Scientist: The target is a PemK/MazF family toxin from a type II toxin-antitoxin system in Bacillota.

Its sequence is: MGRESRHSQTEAYGNGGNRMIHKGEIYITDRYRGGKKDYGRPVLVLSSSDSIRETGFALVAPMARRERFSGAPHVPVSDFKGRPYVVILERTKALPERILWANTGYLPRREMIRVEGGLCRLLEL

The starting binder is a nanobody: EVQLVESGGGLVQAGGSLRLSCAASGFTFSSNKMTWYRQAPGKEREWVAAISSSGSTFYADSVKGRFTISRDNSKNTVYLQMNSLKPEDTAVYYCNVIVRDSSGRNYDYWGQGTQVTVSS

Modelled complex:
């Protein structure tokens, strides 16, 4: 992924690069007050790196593994390795940046455009 | 200065085992979560395993049941025990930590990596 190659790979020897979280990345979450049921579950980042840096929060949607499409507002996607997920847009929420623990992957741009379209439909934009 | 130094890599036959170590300094180790990633030649870096400050562990599907992440806070070290190794596990393995600075910003730190080669 071209976006990841510029941000994450330059940190291979502990150079202290500013942590960058990007829209379209998939993270497992750490424990958060009241959020035990989300612990270790994948979430998709929906908001921009600039917004996350300025606010300290990321807008995210939970992801789940699915064998078939389950209808709107759920969006079936494949990550960078082709692994199938469903993005659960009605459960979109803000999480503190520190809760986004490990980057486990990302959605290719085409899949993110579909997710953004789903969100626009959900919000009647 | 935050430093992470991986070790324990090497050449091993398929089905064998290796134990990787990541020695950490320059931050409060016991308060931070630690993560292993790997990168095979010509492929993107992929997440392998993570361990919280409280010891909760998480694994990529491809390594569940074969790899075990652990930590020793007295030695500021995180470990990756790799059993039942497959040629597909061949990669450079990196440890990672996210450290919050005094301004409240989070920074990624990475080690130099250690090579694991699994021959058939």
């Amino acid at each position: 992924m071209g976006r990841e190659s510029r941000h994450s790979q330059t940190e291979a020897y502990g150079n202290g690069g500013n942590r960058m979280i990007h829209k379209g990345e998939i993270y497992i979450t750490d424990r958060y007050r009241g959020g035990k049921k989300d612990y270790g579950r994948p979430v998709l980042v929906l908001s921009s790196s600039d917004s996350i840096r300025e606010t300290g929060f990321a807008l995210v949607a939970p992801m789940a593994r699915r064998e078939r499409f389950s209808g709107a507002p759920h969006v079936p996607v494949s990550d960078f390795k082709g692994r199938p997920y469903v993005v659960i847009l009605e459960r979109t929420k803000a999480l503190p940046e520190r809760i986004l623990w490990a980057n486990t992957g990302y959605l290719p741009r085409r899949e993110m455009i579909r997710v953004e379209g789903g969100l626009c439909r959900l919000l009647e934009l | 200065e935050v430093q992470l130094v991986e070790s324990g890599g090497g050449l091993v036959q398929a089905g064998g085992s290796l134990r990787l170590s990541c020695a950490a300094s320059g931050f409060t180790f016991s308060s931070n979560k630690m993560t292993w990633y790997r990168q095979a030649p010509g492929k993107e870096r992929e997440w392998v395993a993570a361990i919280s400050s409280s010891g909760s562990t998480f694994y990529a599907d491809s390594v569940k049941g074969r790899f075990t992440i652990s930590r020793d806070n007295s030695k500021n070290t995180v470990y990756l025990q790799m059993n039942s190794l497959k040629p597909e596990d061949t990669a450079v393995y990196y440890c990672n930590v996210i450290v919050r600075d005094s301004s409240g910003r989070n920074y990624d730190y990475w080690g130099q990596g250690t090579q694991v080669t699994v021959s058939s």

Where does it sit?

Colleague: Its framework and CDR2 cover a hydrophobic patch around target Ile28 and Trp101, while CDR3 runs along target Asn15 to Arg19. Numbering is sequential along each chain, not by an antibody scheme. Every structure and every effect on binding here is a computational prediction, not a measurement.

Scientist: What do the binder mutations Ser56→Thr and Asn106→Arg do in the first round?

Colleague: Ser56 hydrogen-bonds to target Tyr39, and Asn106 pairs backbones with target Arg19. Computed binding goes down, so the starting design remains the current lead. The variant has no reliable placement, though an arginine beside target Arg19 could bring charge repulsion.

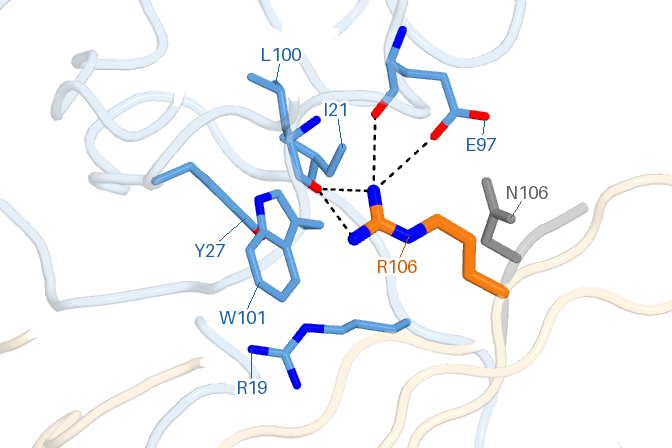
Asn106→Arg near target Arg19 and Glu97, with the old side chain gray, the new one orange and target residues blue. Only one of the repeated predictions is pictured each time, with dashes for its possible hydrogen bonds; only those that persist from model to model count as bonds in the text.

Scientist: What about Ala50→Arg with Tyr109→Arg?

Colleague: Ala50 in CDR2 rests against target Trp101, and Tyr109 in CDR3 against target Asn15 and Gly16. This pair ranks far worse. Its arrangement is uncertain, but a long, charged side chain probably fits poorly where a methyl group meets tryptophan.

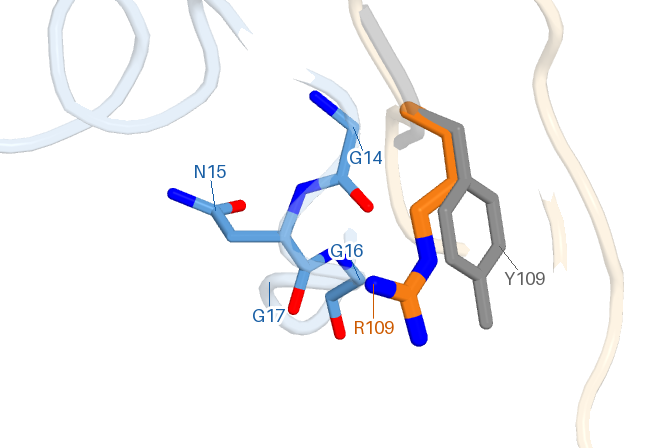
Tyr109→Arg, overlaid on the earlier design's pose, near target Asn15 and Gly16.

Scientist: And Lys33→Gly with Asn106→Thr?

Colleague: Lys33 in CDR1 forms a salt bridge with target Asp30, leans on target Trp101 and hydrogen-bonds to the target Arg98 backbone. Asn106 lies along target Arg19. Computed binding goes up sharply, and both mutations enter the current lead.

The binder shifts, with Gly33 only grazing target Trp101. Thr106 hydrogen-bonds to target Arg19 and Glu97 and rests against target Arg98. Binder Ile98 now meets target Trp101, and binder Arg105 reaches target Arg53, although packing on target Tyr39 and a backbone bond to target Gly17 are lost. Removing the lysine may let CDR3 settle in, but either mutation could drive the gain.

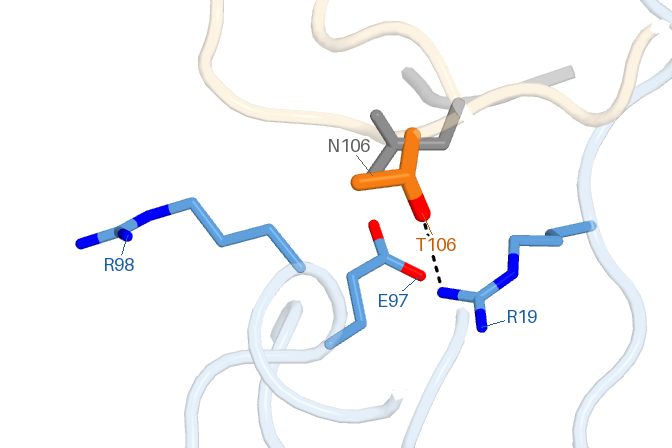
Asn106→Thr beside target Arg19, Glu97 and Arg98.

Scientist: From that design, how do Ser54→Asp and Arg105→Lys fare?

Colleague: Ser54 in CDR2 has no consistent partner. Arg105 in CDR3 lies against target Arg53, hydrogen-bonds to its backbone and forms a salt bridge with target Glu97. The modelled interaction gets weaker.

Asp54 gains a salt bridge to target Arg31, but Lys105 trades arginine's contacts for a hydrogen bond to target Asn18. Binder Thr106 loses some contact with target Glu97, and binder Glu46 loses its salt bridge to target Lys81. Lysine keeps the charge but may be unable to span partners as arginine's broad tip does.

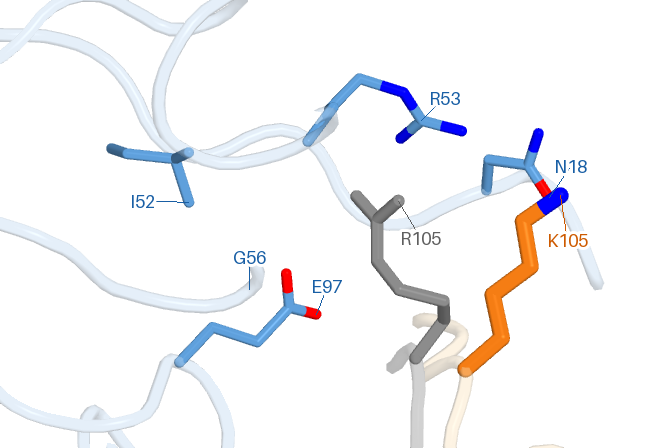
Arg105→Lys among target Asn18, Arg53 and Glu97.

Scientist: Suppose Arg105→Lys comes with Ser56→Asn instead?

Colleague: In the current lead, Ser56 only brushes target Arg31, while Arg105 spans target Arg53 and Glu97. The variant comes out far behind in the prediction, with no dependable structure to explain why.

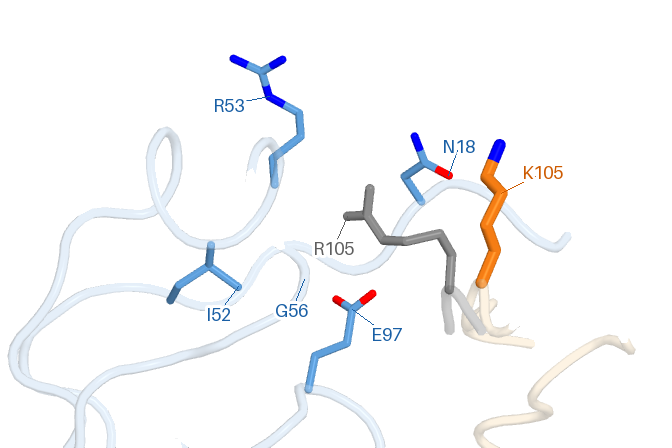
Arg105→Lys, overlaid on the earlier design's pose, near target Arg53 and Glu97.

Scientist: What happens with Arg105→Ile and Tyr109→Ser?

Colleague: These replace the arginine at target Arg53 and Glu97 and the ring over target Asn15 and Gly16. Computed binding goes down steeply. The binder shifts, leaving Ile105 just grazing target Asn18 and Ser109 just grazing target Asn15. Both replacements seem too short to maintain the old contacts.

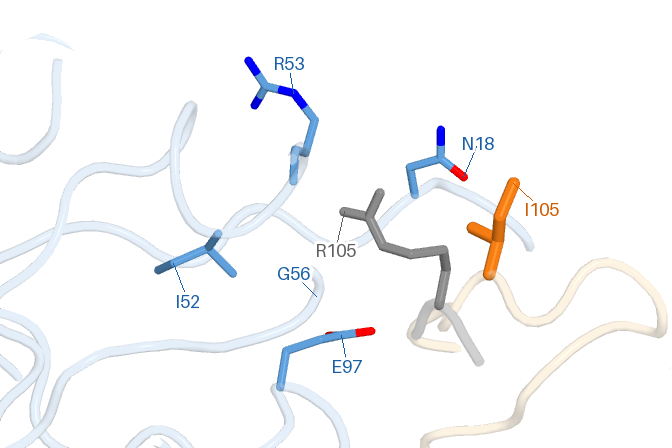
Arg105→Ile with target Asn18, Arg53 and Glu97.

Scientist: How about Ala50→Asp and Tyr107→Phe?

Colleague: Ala50 sits on target Trp101, and Tyr107 in CDR3 covers target Gly16 and Asn18. The design ranks far worse and cannot be placed with confidence. Burying a carboxylate against tryptophan is a plausible cost.

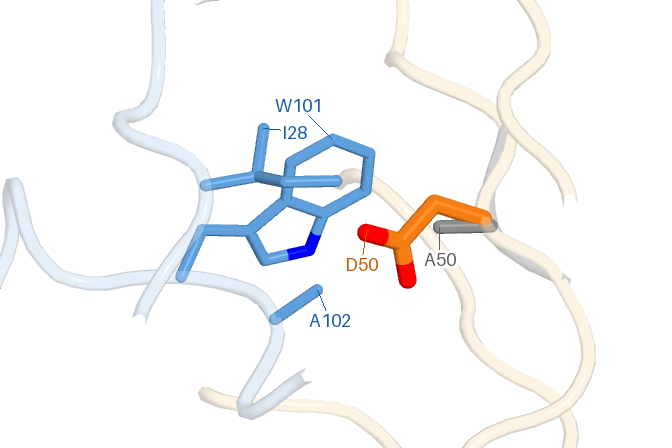
Ala50→Asp, overlaid on the earlier design's pose, near target Ile28, Trp101 and Ala102.

Scientist: And Ala50→Val with Tyr107→Arg?

Colleague: The same contacts are involved, with target Trp101 and with target Gly16 and Asn18. The modelled interaction gets much weaker, and the geometry is unresolved. Even valine may crowd binder position 50, though losing the Tyr107 ring could also contribute.

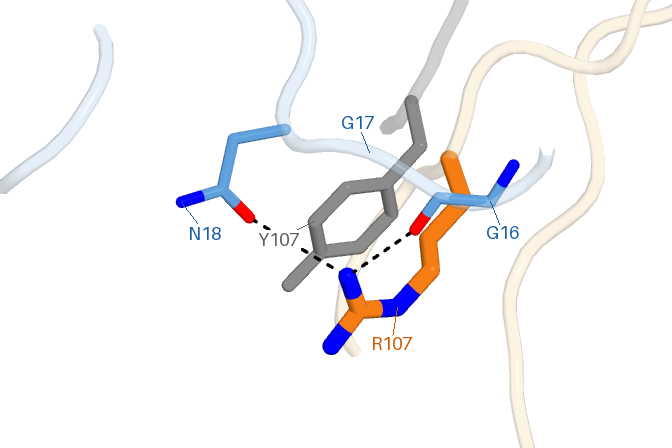
Tyr107→Arg beside target Gly16, Gly17 and Asn18.

Scientist: What does Gly33→Asp with Tyr107→Phe give?

Colleague: Gly33 skims target Trp101, and Tyr107 still lies over target Gly16 and Asn18. This comes out far behind in the prediction. Without a trustworthy structure, I can only suggest that aspartate adds unwelcome bulk and charge near target Trp101 and Asp30.

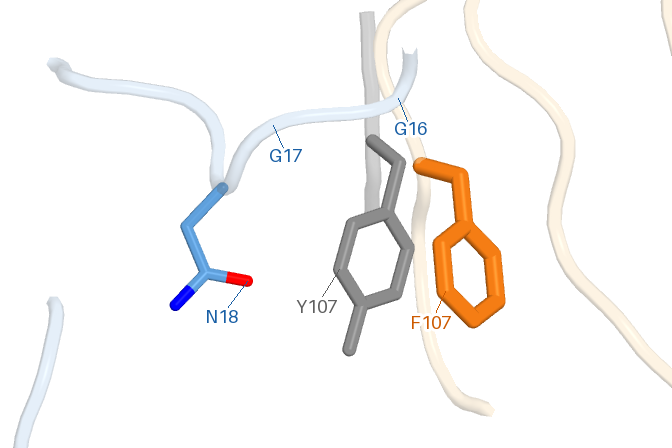
Tyr107→Phe, overlaid on the earlier design's pose, along target Gly16 to Asn18.

Scientist: What about Ile51→Met and Asp108→Ser?

Colleague: Ile51 in CDR2 makes marginal contact with target Trp101, and Asp108 in CDR3 rests against target Arg19. The pair ranks better, and both mutations join the current lead. Met51 remains marginal, while Ser108 forms a backbone-to-backbone hydrogen bond with target Gly16. A small, neutral residue may help the chains align, although the methionine's share is unknown.

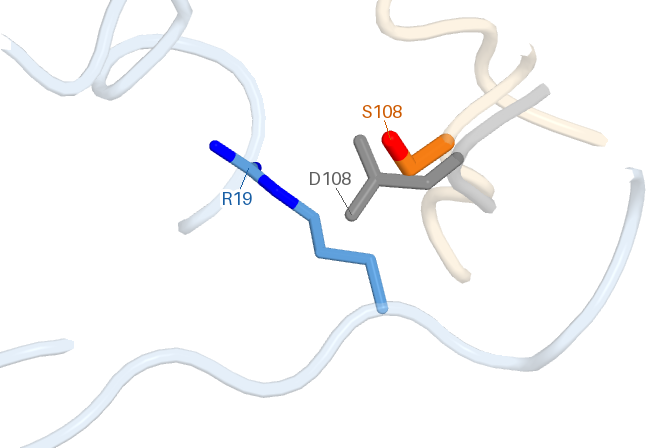
Asp108→Ser near target Arg19.

Scientist: With those in place, how do Ala50→Pro and Tyr109→Phe do?

Colleague: Ala50 still meets target Trp101, and Tyr109 meets target Asn15 and Gly16. Computed binding goes down a long way. Both replacements keep those contacts, and Pro50 adds target Ala102, but the binder shifts and its Glu44 loses a hydrogen bond to target Tyr106. The contacts hardly explain so large a drop; proline may distort its strand.

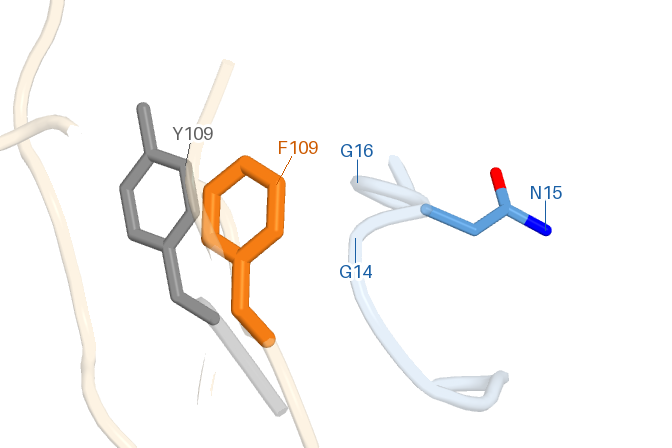
Tyr109→Phe beside target Gly14, Asn15 and Gly16.

Scientist: And the round with Ser53→Gly and Tyr107→Arg?

Colleague: Ser53 in CDR2 hydrogen-bonds to target Arg31. Tyr107 covers target Gly16 to Asn18 and hydrogen-bonds to that asparagine. The modelled interaction gets weaker. Gly53 has no lasting contact, and Arg107 hydrogen-bonds to target Gly16 and Asn18 without reproducing the packing. Glycines leave their backbone exposed, which probably suits a flat ring.

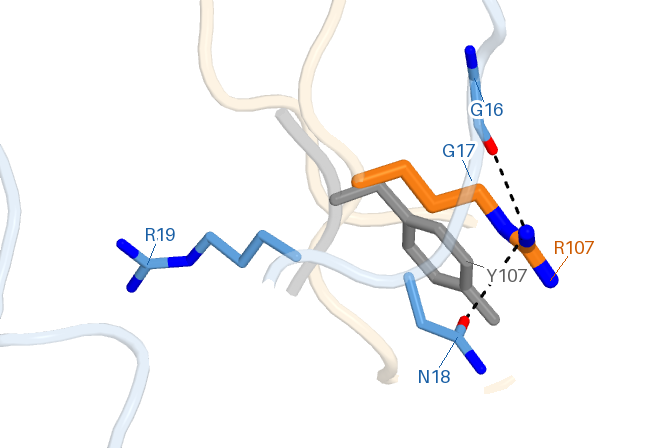
Tyr107→Arg along target Gly16 to Arg19.

Scientist: What follows from Arg105→Ser and Thr106→Asn?

Colleague: Arg105 now only lightly touches target Asn18, Arg53 and Glu97, while Thr106 engages target Arg19, Glu97 and Arg98. The variant ranks far worse, with no clear binding arrangement. Restoring asparagine may disrupt that polar network, or the arginine may matter more than its light contacts suggest.

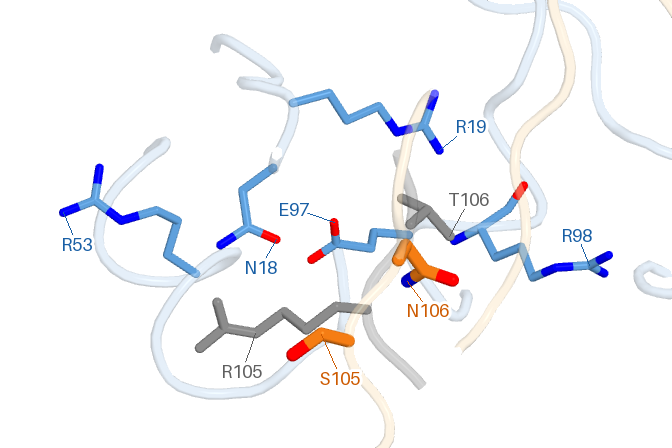
Thr106→Asn and Arg105→Ser near target Arg19, Arg53 and Glu97.

Scientist: How about Tyr107→Phe with Ser108→Ala?

Colleague: Tyr107 lies along target Gly16 to Asn18, hydrogen-bonding to the latter, and Ser108 pairs backbones with target Gly16. Computed binding is about the same, so the current lead stays. Phe107 still covers target Gly17 and Asn18, and Ala108 keeps the backbone bond. Both hydroxyls look dispensable, which points toward the aspartates in the earlier rounds containing Phe107.

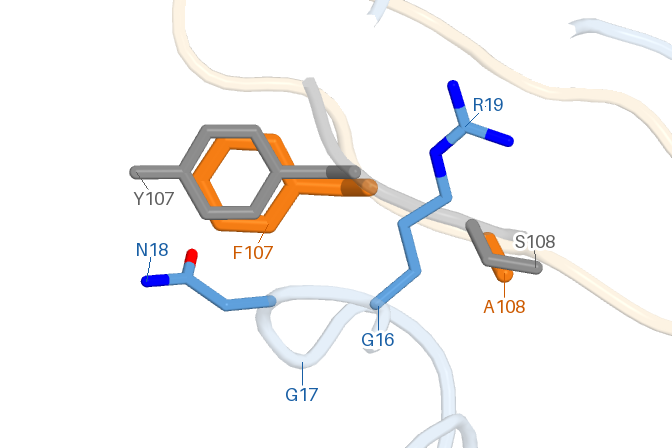
Tyr107→Phe and Ser108→Ala along target Gly16 to Arg19.

Scientist: What do Thr35→Ser and Tyr109→Val do?

Colleague: Thr35 in CDR1 brushes target Trp101 and Ala102, and Tyr109 rests on target Asn15 and Gly16. The pair comes out behind in the prediction. Ser35 behaves like the threonine, but Val109 finds no stable partner. Binder Trp110 and Glu44 lose hydrogen bonds to target Asn15 and Tyr106, respectively, and binder Tyr107 loses packing against target Asn18. The Tyr109 ring may steady this whole edge.

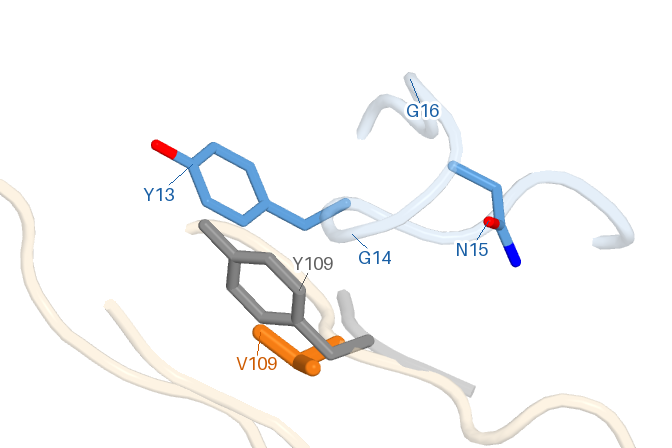
Tyr109→Val beside target Tyr13 to Gly16.

Scientist: And Ser52→Asn with Thr106→Ala?

Colleague: Ser52 in CDR2 touches target Tyr39 and Trp101, hydrogen-bonding to the tyrosine. Thr106 bonds to target Arg19 and Glu97. The ranking is essentially unchanged, and neither mutation is kept.

Asn52 retains the hydrogen bond, while Ala106 keeps only the backbone pairing with target Arg19. Binder Arg100 gains a salt bridge with target Glu97, and binder Ser108 a backbone bond with target Gly17, perhaps compensating for the threonine.

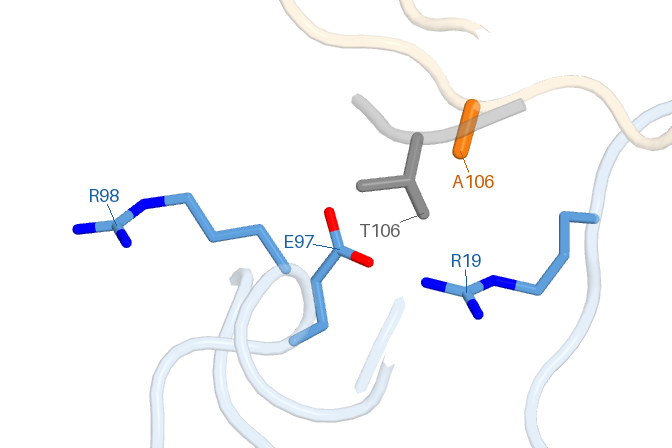
Thr106→Ala with target Arg19, Glu97 and Arg98.

Scientist: What about Ser54→Tyr and Phe58→Met?

Colleague: In CDR2, Ser54 now hydrogen-bonds to target Tyr39, and Phe58 nestles among target Ile28, Gly40 and Trp101. The modelled interaction gets far weaker. The binder shifts, Tyr54 has no regular partner, and Met58 touches target Ile28 and Tyr39 but misses the tryptophan. Lost aromatic packing and the lost hydrogen bond may both contribute.

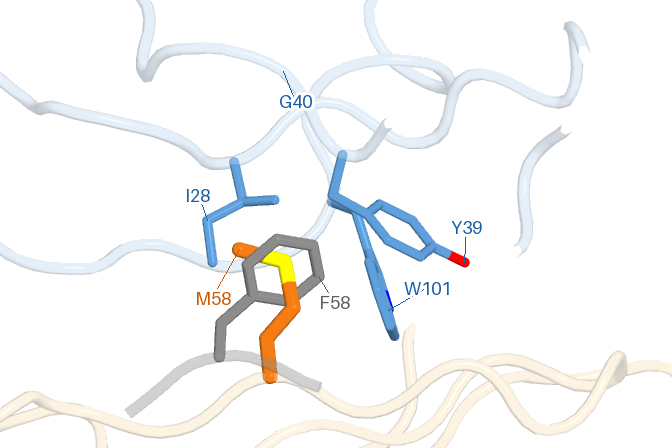
Phe58→Met among target Ile28, Tyr39, Gly40 and Trp101.

Scientist: Which design ranks best overall?

Colleague: The one carrying Lys33→Gly, Ile51→Met, Asn106→Thr and Asp108→Ser. It ranks far better than the start, and its interface is confidently predicted.

Its sequence is: EVQLVESGGGLVQAGGSLRLSCAASGFTFSSNGMTWYRQAPGKEREWVAAMSSSGSTFYADSVKGRFTISRDNSKNTVYLQMNSLKPEDTAVYYCNVIVRDSSGRTYSYWGQGTQVTVSS

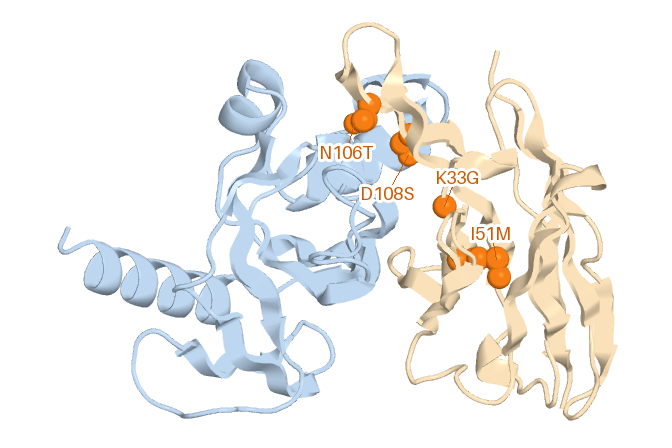
The final complex, with the target pale blue, the binder pale orange and side chains that differ from the start as orange spheres.

Scientist: So what does this target want from a binder?

Colleague: Around target Trp101, the predictions favor very small binder residues, Gly33 and Ala50, alongside hydrophobic packing from binder Trp47, Phe58 and Ile98. CDR2 serines supply hydrogen bonds to target Tyr39 and Arg31. Framework Glu46 pairs with target Lys81, and framework Asp61 with target Arg65 and Arg83, though neither is tested by mutation.

Along target Asn15 to Arg19, they favor backbone pairing through small, neutral binder residues: threonine or alanine at 106, and serine or alanine at 108. Aromatic rings suit binder positions 107 and 109, and arginine suits 105, near target Glu97.

They disfavor bulk, charge or proline at binder position 50, lysine or aspartate at 33, replacing Arg105, and removing the rings at 58, 107 or 109. Because the mutations come in pairs, each preference remains an inference, firmest where different pairings agree.